Designing a nanobody against quinol monooxygenase YgiN

The nanobody covered a helical stretch of YgiN, a quinol monooxygenase from Bacteroidota, together with a neighboring loop and strand. This surface mixed polar and charged side chains with hydrophobic ones.

Target sequence: MVQVIVFYSVLPIFESPYTTLFSKVRENVLKEDGCIQYELFVSPFNPLRFCLVEKWVSQTALDAHLTTNHMADYFAQSRDFFTDKPIIEIKDIVNERYL

Starting nanobody: QVQLQESGGGLVAAGGSLRLSCAASGNVSSIYIMGWYRQAPGKERELVASINEYGGTRYADSVKGRFTISRDNAKNTVYLAMASLKPEDTAVYYCAALVFDYDRYGRKSGWAGMYWGQGTQVTVSS

In silico complex, binder last:
Amino acid sequence: MVQVIVFYSVLPIFESPYTTLFSKVRENVLKEDGCIQYELFVSPFNPLRFCLVEKWVSQTALDAHLTTNHMADYFAQSRDFFTDKPIIEIKDIVNERYL
Amino acid sequence: QVQLQESGGGLVAAGGSLRLSCAASGNVSSIYIMGWYRQAPGKERELVASINEYGGTRYADSVKGRFTISRDNAKNTVYLAMASLKPEDTAVYYCAALVFDYDRYGRKSGWAGMYWGQGTQVTVSS
């Protein structure tokens, strides 16, 4: 299982275009084989600061996701939306427990 | 930044073969996935084949068994060997590279960007 966590900030002028783009992209991502989670959170201390939490059944599923047309379109459309390059954390989950 | 240069397109008879090449330059160590997409007139772009940094490959169902993606790491070049070509394979073929930067702890940090070549025409005559 693979966890992906992405941190980024959006330029103020692009807040609404970004959330609209993301909502449309998420509809397609949730239909992908091996997508366990794809959720966007906003900081309560900064309405332009986002954290995307993803979970995929395998590295193969993540690679398939990254090469979809809707992800290519997302990368192209969102290119100029960010204040800095997004930080992407990718973790292989060896063990997982819940309380 | 990554630059991609395709070559090897052209006109070929149905049942024939072609080999496309895509040479990468610039910050090539940041490339996670290289692949080939194609777009026919009036059609959506589709992924044809991809290869990740570990050598894992993926293919569209329409090309499985006919096309082979491979990589020469010494030349930073990816190849698409196309066999048993059909008129339906007629399209502009684009090389693409999905890029991540790594921090000093091996985390992928920085822009998940996609870089594209200019495209090369493949035409399969019946």

Residues are numbered sequentially along each chain, without an antibody numbering scheme, and every mutation was in the binder. All structures were predicted, and each mutation's effect was judged from the computed interface, without any measurement.

Round 1. W111F changed a CDR3 tryptophan that lay against the target's Arg79, Phe82, Lys85 and Pro86. The variant scored above the starting design and was carried forward. Phe111 packed on the target's Phe75 and Ile88 and formed a backbone hydrogen bond with Pro86. The smaller ring probably fitted this hydrophobic patch better, outweighing losses such as the binder's Arg107 salt bridge to Glu89.

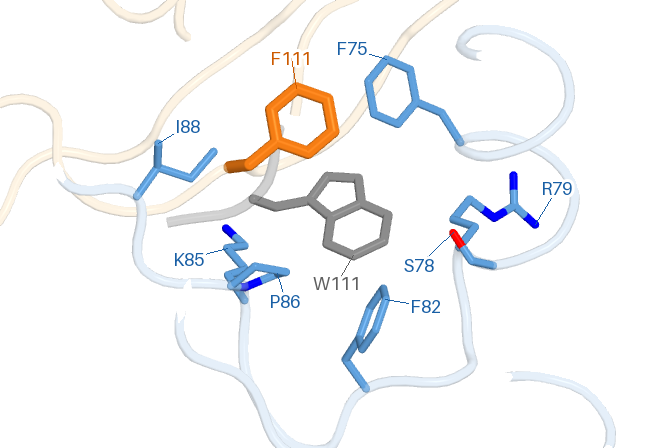
W111F near the target's Phe75, Pro86 and Ile88, with the old side chain gray, the new one orange and target residues blue. These views use one predicted model apiece and draw its polar contacts as dashes; the text goes by what most predictions agree on, which may be fewer bonds.

Round 2. I33S replaced a CDR1 isoleucine resting on the target's Asp63 and Thr67. The modelled interface deteriorated sharply, and the complex could not be placed reliably. Serine was probably too small and polar to supply the same packing against the helix.

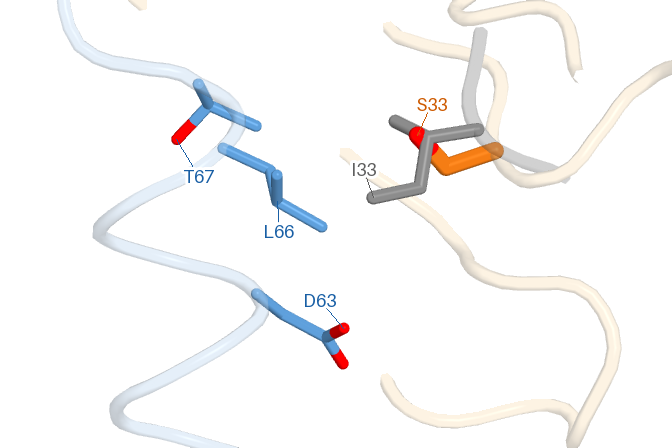
I33S beside the target's Asp63, Leu66 and Thr67.

Round 3. F111Y added a hydroxyl to the ring touching the target's Phe75 and Ile88. It scored below the best design so far. Tyr111 hydrogen-bonded to the Phe75 backbone and reached Arg79, but lost Ile88 and the bond to Pro86. Accommodating the hydroxyl apparently displaced the residue.

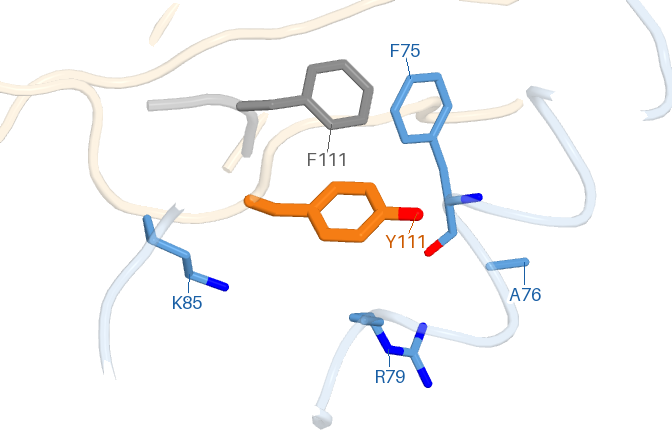
F111Y near the target's Phe75 and Arg79, with the old binder laid onto the new pose.

Round 4. R58N shortened a CDR2 residue that packed on the target's Ala64. The modelled interface improved, and Asn58 was kept alongside Phe111. It also packed on Ala64, so the contacts offered no clear explanation.

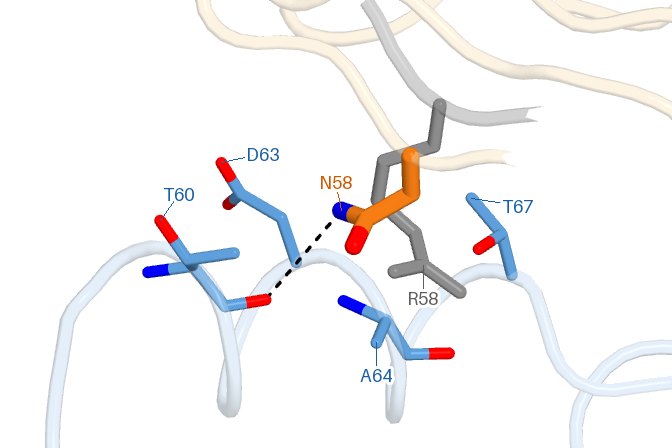
R58N among the target's Thr60, Asp63, Ala64 and Thr67.

Round 5. F111V removed the aromatic ring from a residue that touched the target's Phe75 and bonded to the Pro86 backbone. This scored far below the best design so far. Valine still reached Phe75, but the Pro86 bond shifted to the binder's Gly110, while its Phe100 and Ser109 lost contact with Ile88. A short, branched side chain seemed unable to hold CDR3 in position.

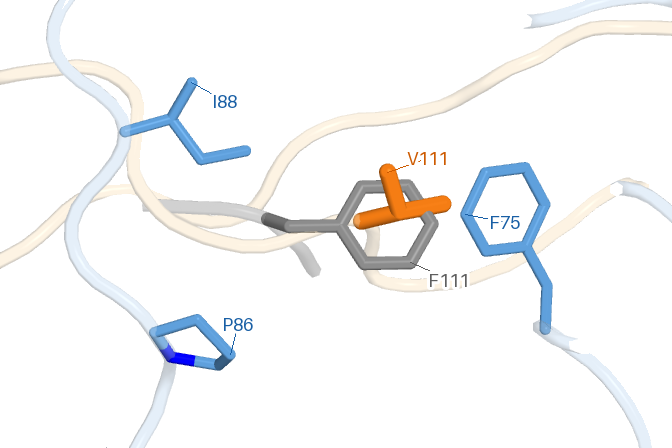
F111V near the target's Phe75, Pro86 and Ile88.

Round 6. L98I moved the branch point of a CDR3 side chain contacting the target's Leu66 and Phe75. The modelled interface deteriorated. Ile98 kept Leu66 but missed Phe75, and the binder's Ser109 lost its backbone bond to Ile88. Shape evidently mattered even between equally sized hydrophobic residues.

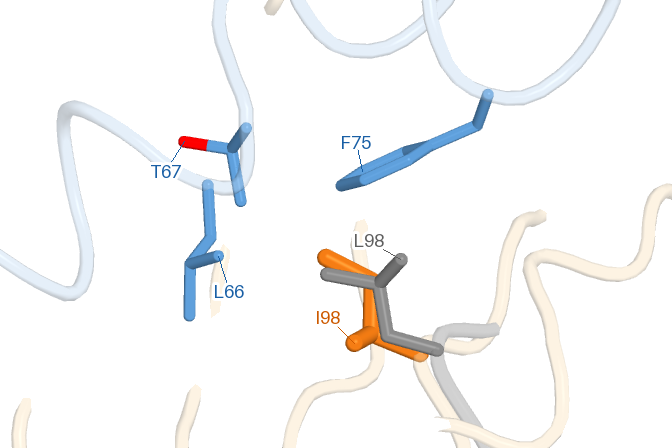
L98I beside the target's Leu66 and Phe75.

Round 7. Y32H+S109V altered Tyr32 in CDR1, hydrogen-bonded to the target's Gln59 and Asp63, and Ser109 in CDR3, whose backbone paired with Ile88. The pair scored far below the best design so far. His32 retained only the Asp63 bond, and Val109 traded the pairing for packing on Ile87. The binder's Phe111 also lost its Pro86 bond. Either mutation could have been responsible.

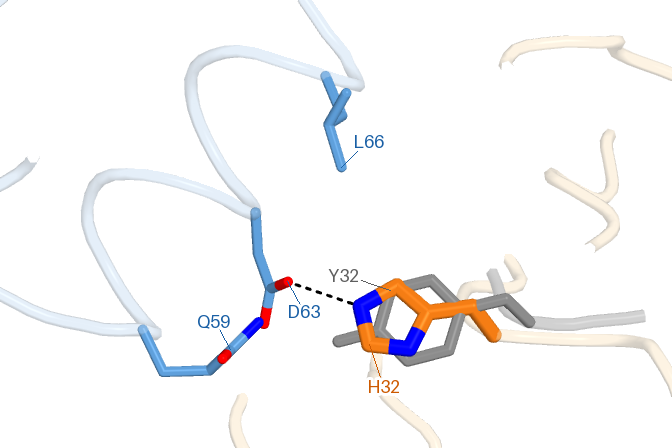
Y32H near the target's Gln59, Asp63 and Leu66.

Round 8. Y32S+S109T changed the same residues, which linked the binder to Gln59, Asp63 and Ile88. The modelled interface deteriorated, though less severely than in round 7. Ser32 made no lasting target contact, whereas Thr109 preserved the Ile88 pairing. That preserved pairing may have limited the damage, although neither mutation was tested alone.

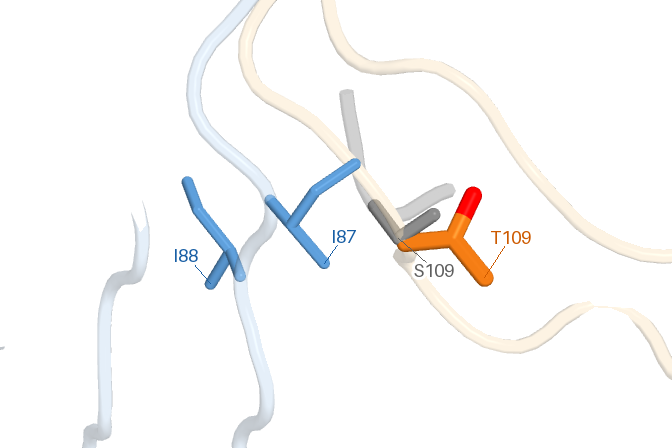
S109T beside the target's Ile87 and Ile88.

Round 9. F111W restored tryptophan where phenylalanine met the target's Phe75 and Pro86, now with Asn58 present. The reversal scored below the best design so far. Trp111 returned to Arg79, Phe82, Lys85 and Pro86, and the binder's backbone bonds to Pro86 and Ile88 disappeared. As in round 1, a wider spread of side-chain contacts seemed less useful than a well-seated ring.

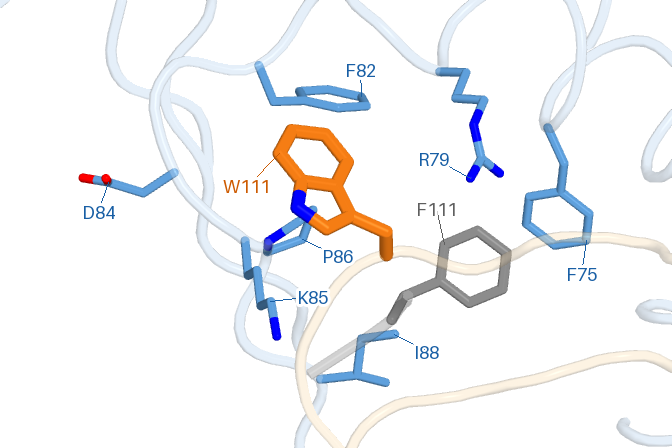
F111W among the target's Phe75, Arg79, Phe82, Lys85 and Pro86.

Round 10. G110Y put a ring on a CDR3 glycine that only grazed the target's Lys85, Pro86 and Ile87. The modelled interface deteriorated. Tyr110 packed on Val6, Pro86 and Ile88, but the binder's Phe100 left Ile88 and Phe111 lost its Pro86 bond. The new ring probably competed with its neighbors for this surface.

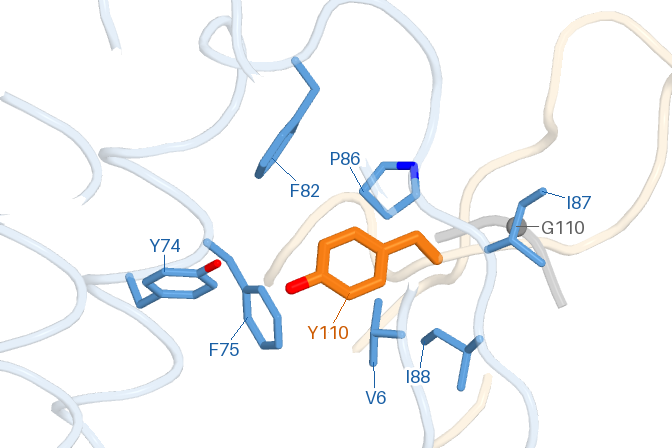
G110Y near the target's Val6, Pro86 and Ile88.

Round 11. A112V enlarged a CDR3 alanine lying against the target's Lys85. It scored about level with the best design so far and was not kept. Valine maintained that contact, and the binder's Phe111 gained packing on Pro86, suggesting room for extra bulk but little reward.

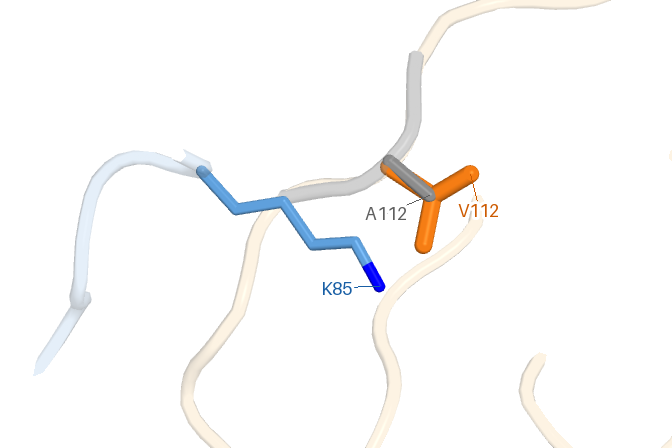
A112V beside the target's Lys85.

Round 12. A112D placed a negative charge at the same contact with Lys85. The modelled interface was essentially unchanged, so alanine stayed. Asp112 did form a salt bridge with the lysine, but the attraction may have been offset by the cost of shedding water from both charges.

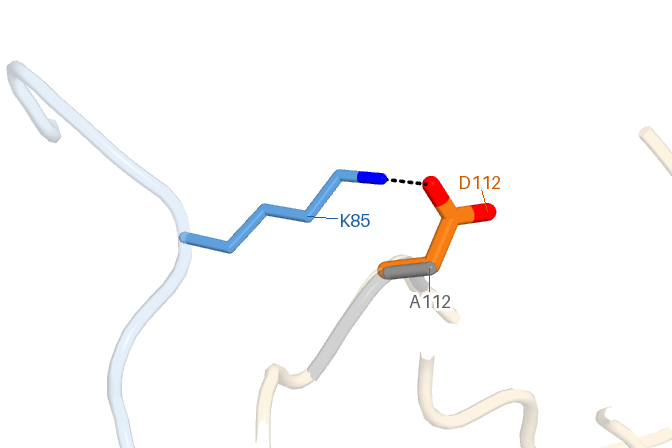
A112D beside the target's Lys85.

Round 13. S109A+G110R changed the serine paired with the target's Ile88 backbone and the glycine skimming Lys85, Pro86 and Ile87. The variant scored above the best design so far, and both mutations were carried forward. Ala109 kept the pairing, while Arg110 packed on Lys85 and Ile87 despite the lysine's like charge. Its flexible chain may have added contact without displacing Phe111, but the contributions of the two mutations could not be separated.

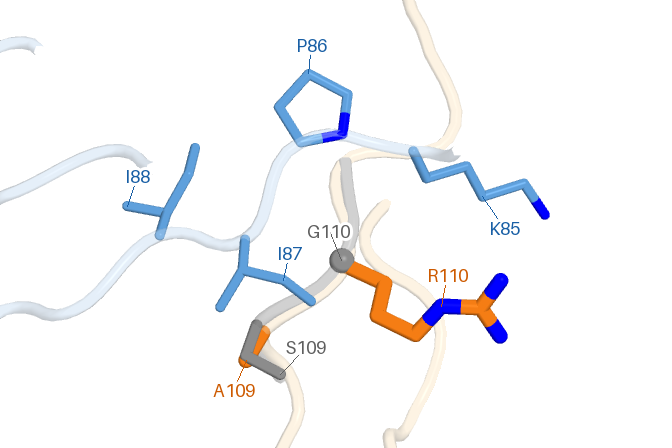
S109A+G110R along the target's Lys85, Pro86, Ile87 and Ile88.

Round 14. S50R lengthened a CDR2 serine at the fringe of the target's Thr67. The modelled interface held steady, and the mutation was set aside. Arg50 packed on Asp63, Ala64 and Thr67, while the binder's Tyr37 and Asn58 lost packing on Thr67 and Ala64, respectively. Gains and losses apparently cancelled.

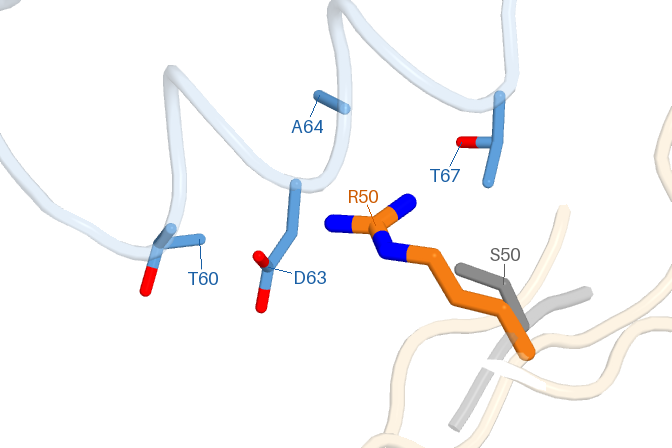
S50R near the target's Asp63, Ala64 and Thr67.

Round 15. Y32F+L98D removed the hydroxyl from the tyrosine bonded to the target's Gln59 and Asp63, and introduced a charge where leucine touched Leu66 and Phe75. The modelled interface deteriorated drastically, leaving no trustworthy binding arrangement. A carboxylate against hydrophobic residues was a likely cause, though lost hydrogen bonding could also have contributed.

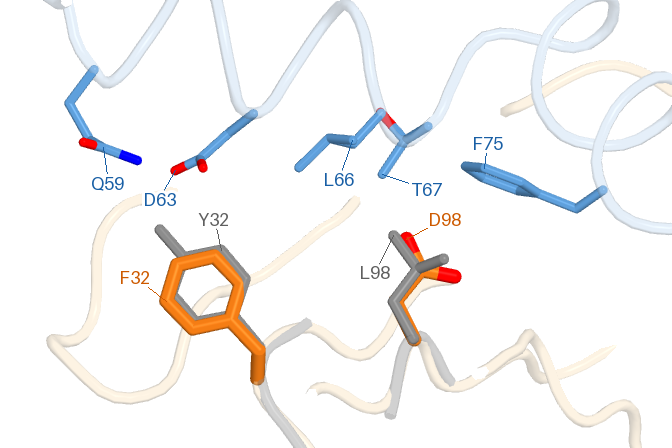
Y32F+L98D near the target's Gln59, Asp63, Leu66 and Phe75, with the variant laid onto the earlier design's pose.

Round 16. S50P+N52D changed two CDR2 residues, the serine just reaching the target's Thr67 and an asparagine hydrogen-bonded to Asp63. Together they scored below the best design so far. Pro50 packed on Thr67, while Asp52 brought a negative charge near Asp63 in place of the bond. Repulsion was plausible, but so was backbone strain from proline.

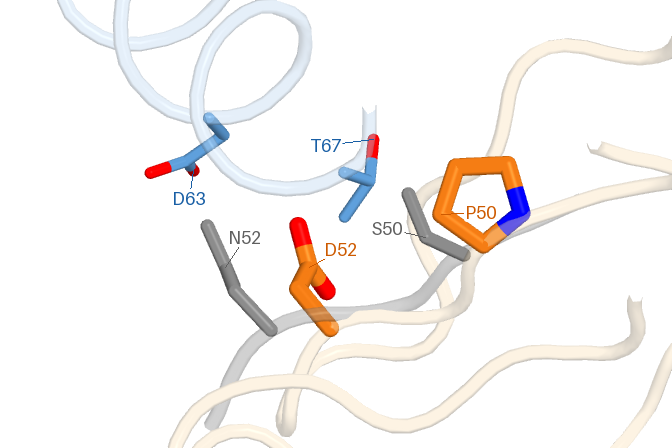
S50P+N52D beside the target's Asp63 and Thr67.

Round 17. N58M replaced the asparagine, which by now hydrogen-bonded to the target's Thr60 backbone as well as touching Ala64. The variant scored about the same as the best design so far and was not adopted. Met58 packed on Asp63 and Ala64, perhaps compensating for the lost bond.

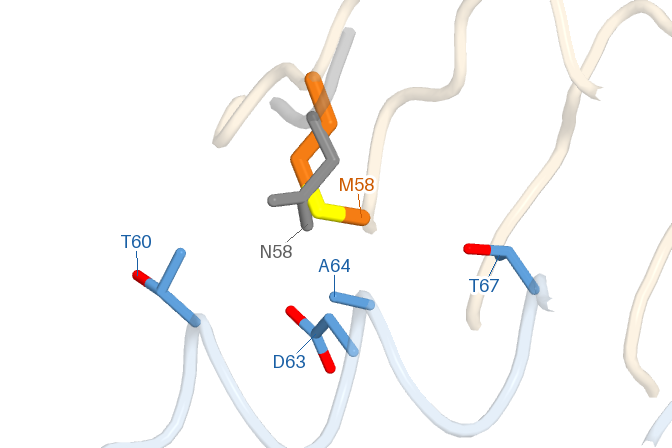
N58M among the target's Thr60, Asp63 and Ala64.

The best design overall came from round 13 and carried R58N+S109A+G110R+W111F. It scored far above the starting nanobody, with a confidently predicted interface.

Final nanobody: QVQLQESGGGLVAAGGSLRLSCAASGNVSSIYIMGWYRQAPGKERELVASINEYGGTNYADSVKGRFTISRDNAKNTVYLAMASLKPEDTAVYYCAALVFDYDRYGRKARFAGMYWGQGTQVTVSS

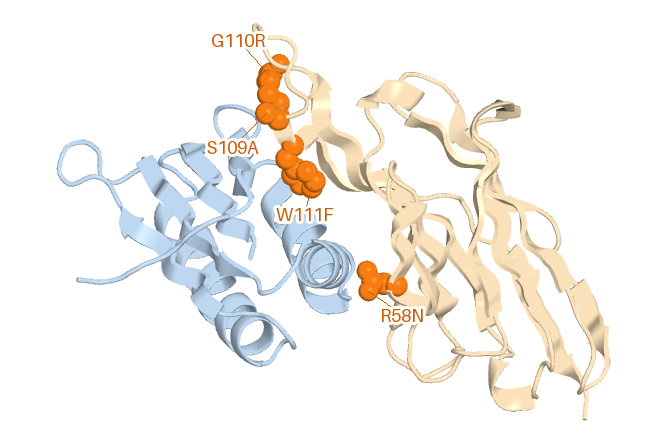
The final complex, with the target pale blue, the binder pale orange and side chains differing from the start as orange spheres.

Against the target's helical surface, the predictions favored hydrophobic packing with polar partners nearby. The binder's Ile33 covered Asp63, Leu66 and Thr67, and Leu98 bridged Leu66 and Phe75. Tyr32 hydrogen-bonded to Gln59 and Asp63, and Asn52 to Asp63, although these two positions were only varied in paired mutations. Asparagine or methionine suited position 58. Framework residues Tyr37, Arg45 and Leu47 contacted Thr67 or Asn69 but were never varied.

At the target's loop and strand, the predictions favored phenylalanine at binder position 111, seated on Phe75 and Ile88, and backbone bonds from positions 109 and 111 to Ile88 and Pro86. Ala109 with Arg110 suited this edge, while position 112 tolerated valine or aspartate without benefit. The models argued against serine at 33, isoleucine at 98, tyrosine at 110, and tryptophan, tyrosine or valine at 111. Less certainly, they warned against replacing Tyr32, placing acids at 52 or 98, and adding contacts at the expense of the CDR3 backbone bonds.